Biochemist: The target is a LemA family protein, with this sequence: MRKFFTILAALASLSLTNCGYNAIQQNDEAVKSGWSEVVNQYQRRADLVPNLVNSVKGFAQQEKDVLLGVTNARAKVGSVQVTPEVLNDPAALQKFQAAQSELTSALSRLLVVTENYPQLKSDQLFRDLVAQLEGTENRIAVARNRYIKAVQDYNVGIRTFPNNLTAMMFGYKEKANFTVDNEKSISTAPKVDFNVPPPAAQTPSPAPAPAPTPPAAIPAPAK

The starting minibinder is: SERYERLMRALETVNRITQILVAGAIIYYGRQGDLAAGAIVISIILAVNERINRRLIKAMDEATEEFFEALPENPGPYREALRRLRGQ

Predicted starting complex, target first:
Amino acid sequence: MRKFFTILAALASLSLTNCGYNAIQQNDEAVKSGWSEVVNQYQRRADLVPNLVNSVKGFAQQEKDVLLGVTNARAKVGSVQVTPEVLNDPAALQKFQAAQSELTSALSRLLVVTENYPQLKSDQLFRDLVAQLEGTENRIAVARNRYIKAVQDYNVGIRTFPNNLTAMMFGYKEKANFTVDNEKSISTAPKVDFNVPPPAAQTPSPAPAPAPTPPAAIPAPAK
Amino acid sequence: SERYERLMRALETVNRITQILVAGAIIYYGRQGDLAAGAIVISIILAVNERINRRLIKAMDEATEEFFEALPENPGPYREALRRLRGQ
């Protein structure tokens, strides 16, 4: 009698663990797939950079610092780890985001400069590259949002009864996310800064003046 | 975001309380031998847990959507520059 109940309890426990295991594994694969898509879209953006730089160079040769900035940011993006191990390493994910943010900022500066060159703006090759860049930025946003949601579903899944018991038994841990683990760095990086008010945390002190205190604040006319 | 983190912690807490309540109900009604009452009580506990989980997940989805709208491709000057160069 006791051996029969023990065997039945063991079989029930195994069944519950298997159901939770499959659900967690499905969410894990969704995170990996989402990450792969994010990497692919960011790589597509990086691949546009050489052609964009060459197109701009033909019309705006004196903008060497901006062109060099974009080229260097693209090189840095190419050097950052993109393997699935990043999903378990918030520092590695933060490096990836920082590199991509640097490229975004450099591209922003390039695009602002190009507005001063009417012949460049009317050039068919340049307009085609800008259209591709815009399309790629939209695809990046979609891929990134899907990844963020997939990580949320995984992290919720390992905390929800009864799957949280399976997660505790197998030692499943939460995965790194763009929003959850590095909000300070990400909120700096995602904004494209055309010298709108510098956020106190992201562009401290170096560019314009002393640290952003209320007296150093931005509303010039009100002062 | 702080709101997202609080919601995630609340979700974890609610599900741990549900574990305790289910275990307690199994022990209590198992000792009483009243399997029908135990099944009813456990079913109510799980239904309440599911409802609370849905509300918390919905709130986290809302917090995440607000975060998506704050990301650079939404209100960013970069996106505006792209549109202007496109011939907007």

Structural biologist: The structures here are all modeled, so every effect on binding is a prediction rather than a measurement.

Biochemist: What happens when the binder's aspartate 61 goes to leucine and arginine 84 to asparagine?

Structural biologist: The design underperforms badly in silico. On helix 2, Asp61 forms a salt bridge with the target's Lys149 and a hydrogen bond to its Gln152, and leucine can make neither. On helix 3, Asn84 gives up arginine's salt bridge to target Glu115. Either loss could be responsible, and the starting design remains the incumbent.

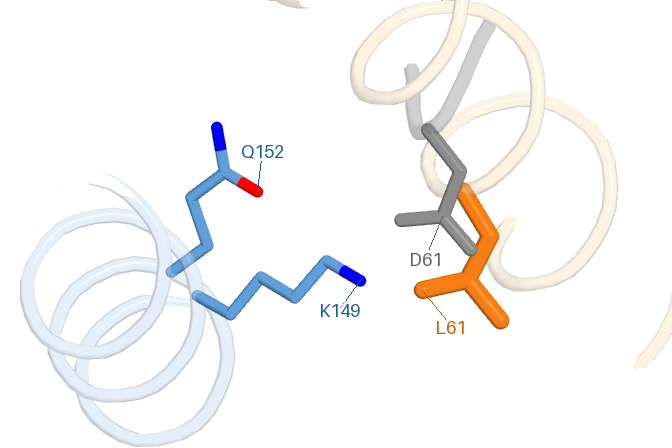
Aspartate 61 to leucine near target Lys149 and Gln152, with the old side chain gray, the new one orange and target residues blue. The close-ups each come from a single predicted structure, whose polar contacts are dashed; the text counts only contacts that most of the models share.

Biochemist: And methionine 8 to alanine, phenylalanine 67 to leucine and arginine 84 to aspartate?

Structural biologist: The prediction is about level, so the incumbent stays. Ala8, on helix 1, loses methionine's packing against target Asn155, Val156 and Arg159, while Leu67 still reaches target Ile148. The bridge to Glu115 disappears again at no net cost, which suggests that losing Asp61 is the previous design's bigger problem.

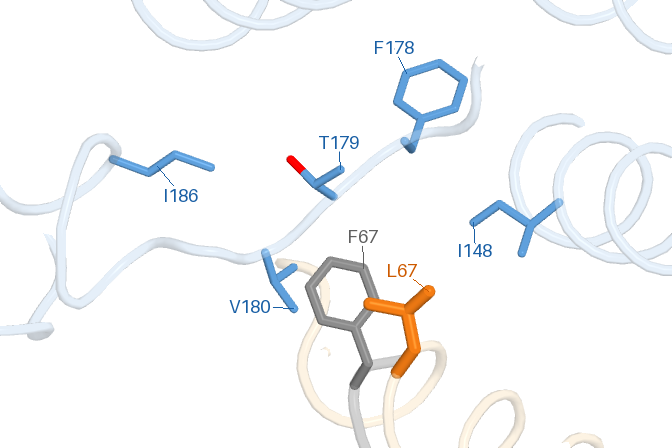
Phenylalanine 67 to leucine beside target Ile148, Thr179 and Val180.

Biochemist: What about leucine 11 to valine, aspartate 61 to tyrosine and tyrosine 78 to threonine?

Structural biologist: That comes out far behind in the prediction. Val11 only grazes the target's Val156, and Tyr61 trades the Lys149 salt bridge for a hydrogen bond to target Asp153. Threonine keeps a contact with target Glu137 but cannot replace the ring of Tyr78 against Leu107, Ser108 and Leu111. The binder also shifts position, making the causes hard to separate.

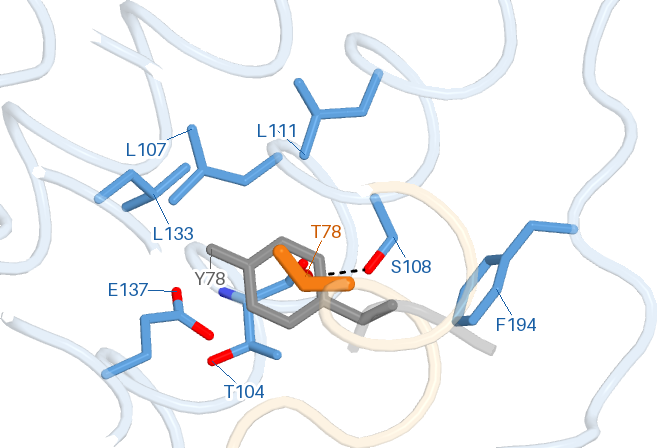
Tyrosine 78 to threonine among target Thr104, Leu107, Leu111 and Glu137.

Biochemist: How does methionine 8 to phenylalanine fare with proline 72 to aspartate?

Structural biologist: It outperforms the start in silico and becomes the incumbent. Phe8 keeps methionine's contacts and extends to the target's Glu174, which also gains a salt bridge from binder Arg9. Asp72 has no stable partner in this model. The broader coverage by the ring may help, though neither substitution is tested alone.

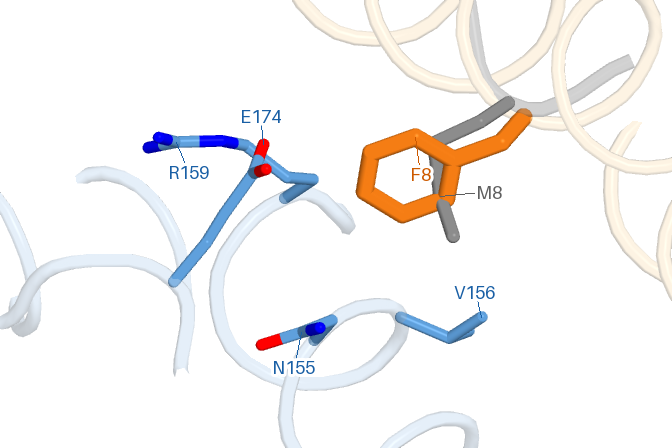
Methionine 8 to phenylalanine with target Asn155, Val156, Arg159 and Glu174.

Biochemist: From that incumbent, what do asparagine 15 to aspartate and leucine 71 to tryptophan do?

Structural biologist: They underperform by a wide margin in silico. Asp15 retains the packing on target Thr160 and Phe161 and the hydrogen bond to the Phe161 backbone. Trp71 even adds packing on target Arg144 and Ile148. However, helix 1 loses contacts with the target's Glu174 and Val156. A charge beside an aromatic ring may be costly, or the bulky indole may disturb the fit.

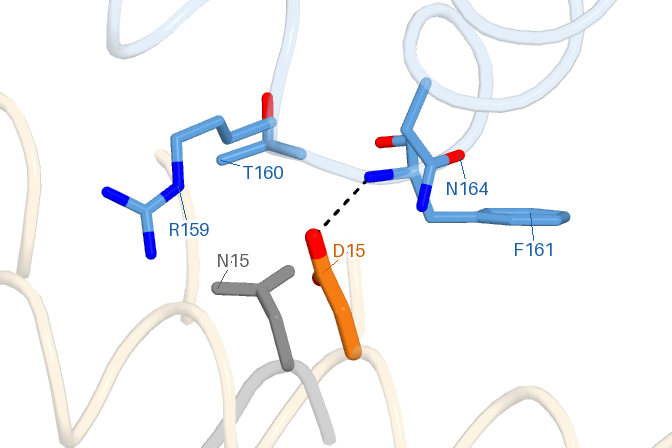
Asparagine 15 to aspartate near target Thr160 and Phe161.

Biochemist: And leucine 46 to isoleucine with leucine 71 to proline?

Structural biologist: This design comes out behind in the prediction. Ile46 rests against the target's Phe161 just as leucine does, and position 71 makes little contact before or after. The contacts explain little, but proline lacks a backbone amide hydrogen and may distort helix 2.

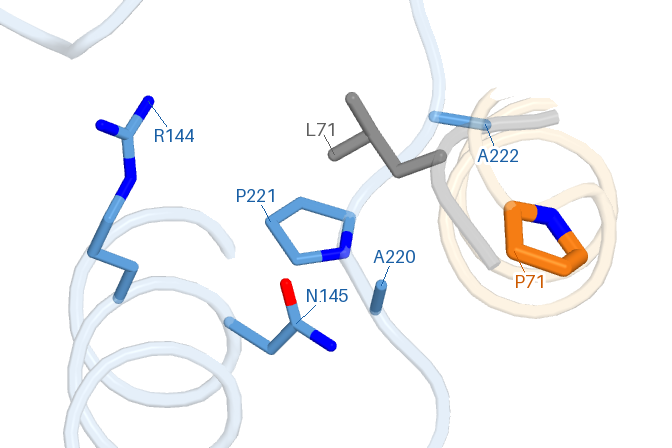
Leucine 71 to proline near target Arg144 and Ala222.

Biochemist: Suppose glutamine 19 goes to glutamate and leucine 46 to lysine?

Structural biologist: The pair underperforms severely in silico, and the binder can no longer be placed reliably. In the incumbent both residues lie against the target's Phe161, with Gln19 also touching its Leu165 and hydrogen bonding to Asn164. Charges on this hydrophobic patch would probably be expensive to strip of water.

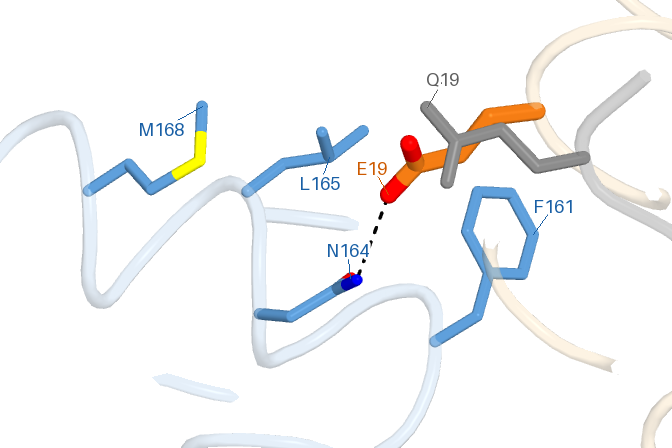
Glutamine 19 to glutamate by target Phe161, Asn164 and Leu165.

Biochemist: What of leucine 11 to phenylalanine, asparagine 53 to glutamine and phenylalanine 68 to methionine?

Structural biologist: The prediction puts them behind the incumbent. Phe11 spreads from target Val156 onto Arg159 and Thr160, Gln53 stays marginal, and Met68 adds target Lys149 to its contacts with Asn145 and Ile148. Meanwhile binder Ile57 leaves Val156, so the larger ring at 11 may be crowding its neighbors.

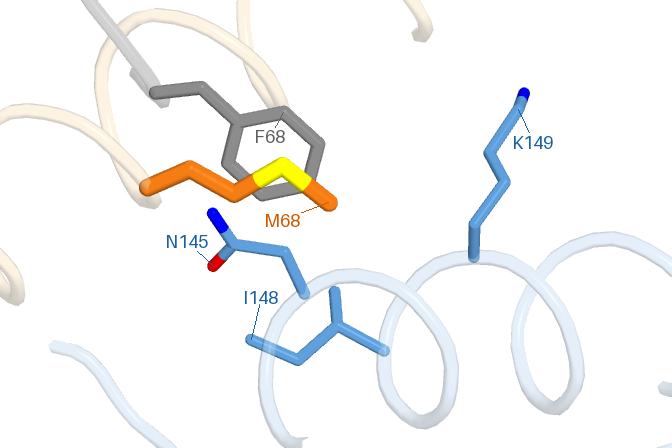
Phenylalanine 68 to methionine beside target Asn145, Ile148 and Lys149.

Biochemist: How about leucine 11 to isoleucine, leucine 85 to proline and glutamine 88 to tryptophan?

Structural biologist: In silico, that underperforms. Ile11 still meets the target's Val156, and Trp88, at the binder's tail, finds no lasting partner. Leu85 nestles among target Leu111, Lys121, Phe126 and Val130, whereas proline keeps only Val130 and makes a backbone hydrogen bond to target Arg127. It may also unsettle the end of helix 3.

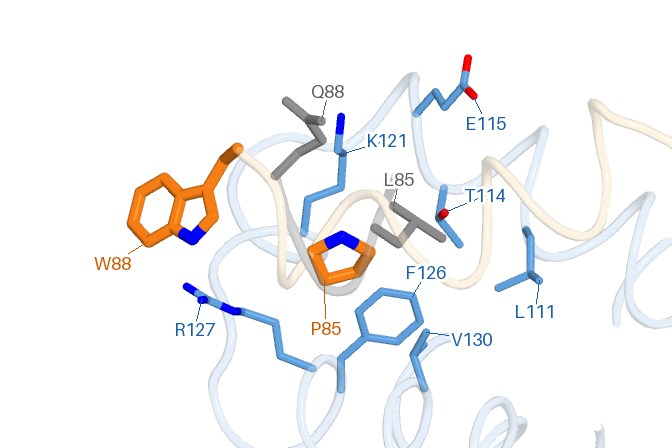
Leucine 85 to proline and glutamine 88 to tryptophan near target Leu111, Phe126, Arg127 and Val130.

Biochemist: And phenylalanine 8 back to methionine, with leucine 85 to alanine?

Structural biologist: It roughly ties in the prediction, leaving the incumbent in place. Met8 lets go of the target's Glu174, and Ala85 keeps only its Phe126 and Val130. A small residue seems acceptable at 85, so lost bulk alone is unlikely to explain the proline design. The tie also cautions against crediting Phe8 alone for the earlier gain.

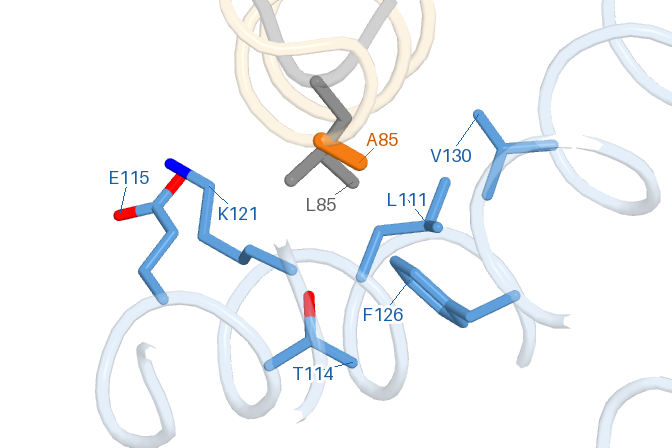
Leucine 85 to alanine near target Leu111, Phe126 and Val130.

Biochemist: What follows from tyrosine 4 to glutamate and leucine 71 to serine?

Structural biologist: The design comes out behind in the prediction. Glu4 loses tyrosine's packing on the target's Gln152, Ser71 makes no stable contact, and helix 1 loses its hold on target Glu174. Tryptophan, proline and serine at 71 all appear in losing designs, so leucine may suit this helical position, though each comes with another substitution.

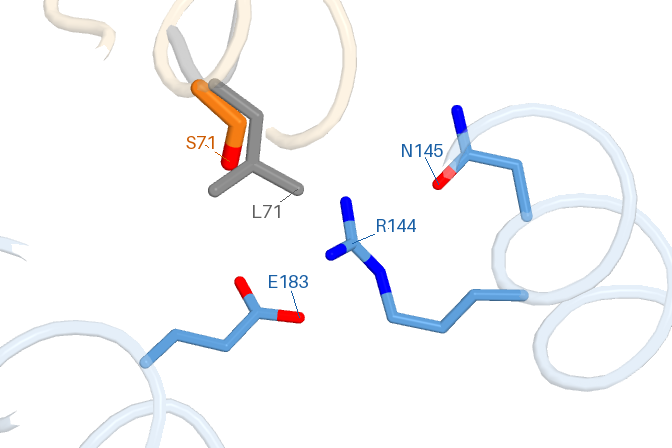
Leucine 71 to serine near target Arg144 and Asn145.

Biochemist: What about glutamate 12 to tyrosine, tyrosine 78 to methionine and leucine 85 to valine?

Structural biologist: They run about even in silico and are not kept. Tyr12 leans on the target's Arg159 without glutamate's salt bridge, and Val85 retains most of leucine's packing. Met78 loses the hydrogen bond to target Glu137 yet still spans Thr104, Leu107 and Ser108. Set against threonine, this suggests that reach matters more at 78 than the hydroxyl.

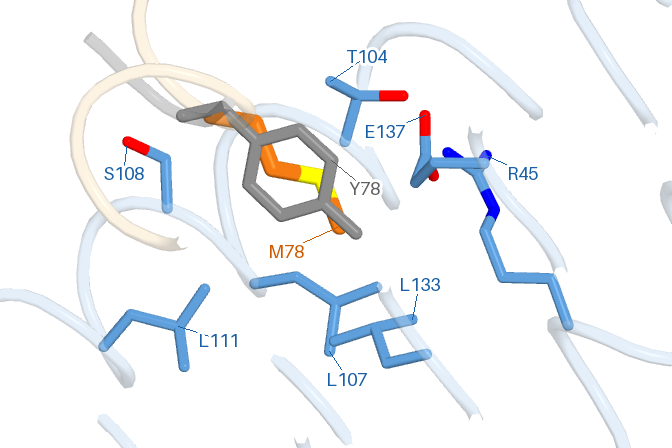
Tyrosine 78 to methionine among target Thr104, Leu107, Leu133 and Glu137.

Biochemist: And arginine 83 to glutamine with arginine 84 to phenylalanine?

Structural biologist: The prediction barely moves, and the incumbent stands. Position 83 only brushes the target's Glu134 either way. Phe84 gives up the salt bridge to target Glu115, which again looks dispensable, perhaps because water competes well for such charge pairs.

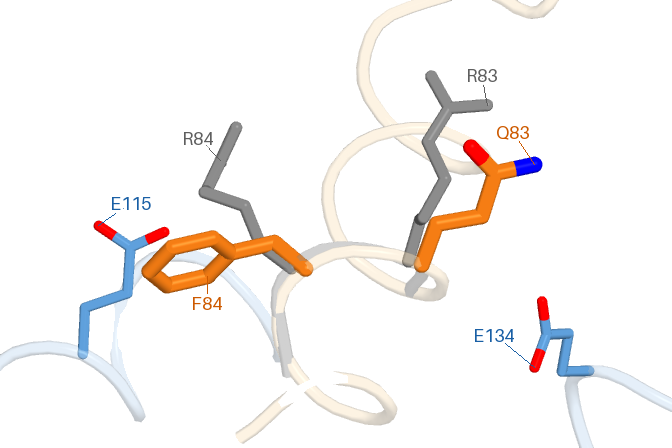
Arginine 83 to glutamine and arginine 84 to phenylalanine near target Glu134 and Glu115.

Biochemist: How do glutamate 12 to arginine, phenylalanine 68 to isoleucine and asparagine 74 to glutamate fare?

Structural biologist: They come out ahead in the prediction, giving a new incumbent. Glu12 pairs with the target's Arg159 but sits near its like-charged Glu174. Arg12 reverses that arrangement, bridging to Glu174 while still packing against Arg159. Ile68 adds contact with target Lys149, whose salt bridge passes from binder Asp61 to Glu65, and Glu74 only skims the target. The gain belongs to the set as a whole.

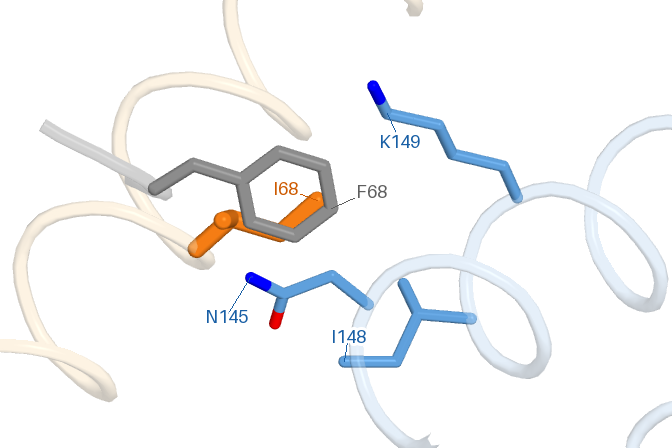
Phenylalanine 68 to isoleucine beside target Asn145, Ile148 and Lys149.

Biochemist: On that background, what about arginine 12 to methionine, arginine 16 to glutamine and phenylalanine 67 to asparagine?

Structural biologist: The result is essentially a draw in silico, so the incumbent holds. Met12 keeps the packing on target Arg159 without the Glu174 bridge, and position 16 stays peripheral. Asn67 replaces much of the ring's packing with hydrogen bonds to the backbone of target Phe178 and Val180, which may compensate.

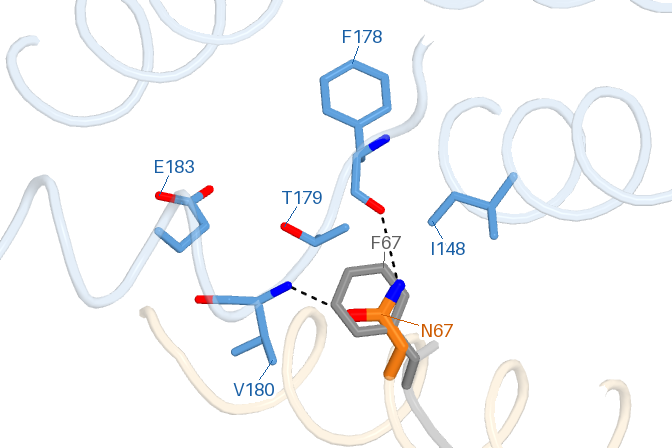
Phenylalanine 67 to asparagine near target Phe178, Thr179 and Val180.

Biochemist: And aspartate 72 to isoleucine, leucine 82 to valine and arginine 86 to glutamate?

Structural biologist: In the prediction, that comes out a long way behind. In this incumbent Asp72 forms a salt bridge with the target's Arg144 and a hydrogen bond to its Asn145, and isoleucine loses both. The shorter Val82 no longer reaches target Leu133. Glu86 turns a salt bridge with target Glu134 into a likely repulsion. All could contribute.

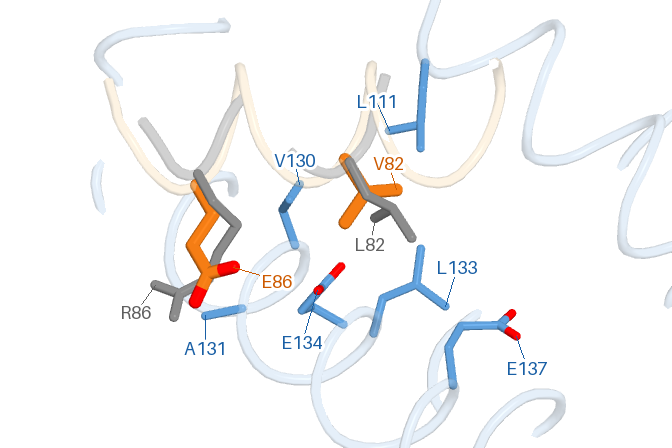
Leucine 82 to valine and arginine 86 to glutamate near target Leu111, Leu133 and Glu134.

Biochemist: Which design is best overall?

Structural biologist: It is the one carrying Phe8, Arg12, Ile68, Asp72 and Glu74, which outperforms the start in silico and has a confidently modeled interface: SERYERLFRALRTVNRITQILVAGAIIYYGRQGDLAAGAIVISIILAVNERINRRLIKAMDEATEEFIEALDEEPGPYREALRRLRGQ

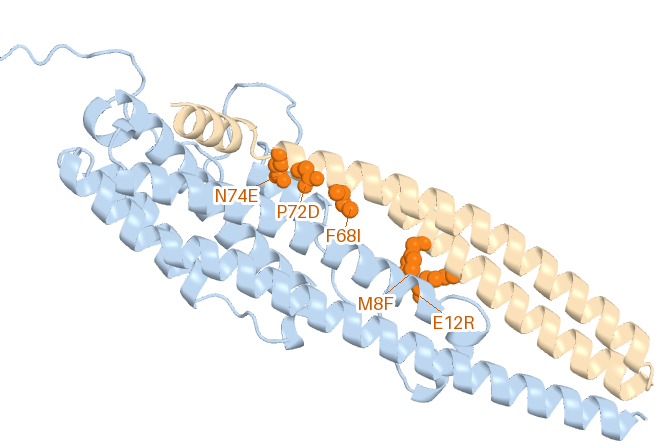
The final complex, with the target pale blue, the binder pale orange and side chains that differ from the start as orange spheres.

Biochemist: What does this target want from a binder?

Structural biologist: The predictions favor contact from all three helices, though the grouped substitutions make each preference an inference. Around the target's Val156 and Phe161, they favor leucine at binder positions 11 and 46 and neutral amides at 15 and 19. Nearby, the best design places binder Phe8 and Arg12 against target Glu174, although both can be replaced in designs that tie.

Along helix 2, they favor aspartate at 61 facing target Gln152 and Lys149, a hydrophobic residue at 68 against target Ile148, leucine at 71, and aspartate at 72 facing target Arg144. On helix 3, they favor a long side chain at 78 and leucine at 82 on the surface around target Leu111 and Leu133, with arginine at 86 opposite target Glu134.

Binder positions 67, 83 and 84 look permissive, and 85 accepts smaller nonpolar residues. The predictions argue against new charges beside the target's Phe161, an acid facing its Glu134, and prolines in the binder's contacting helices.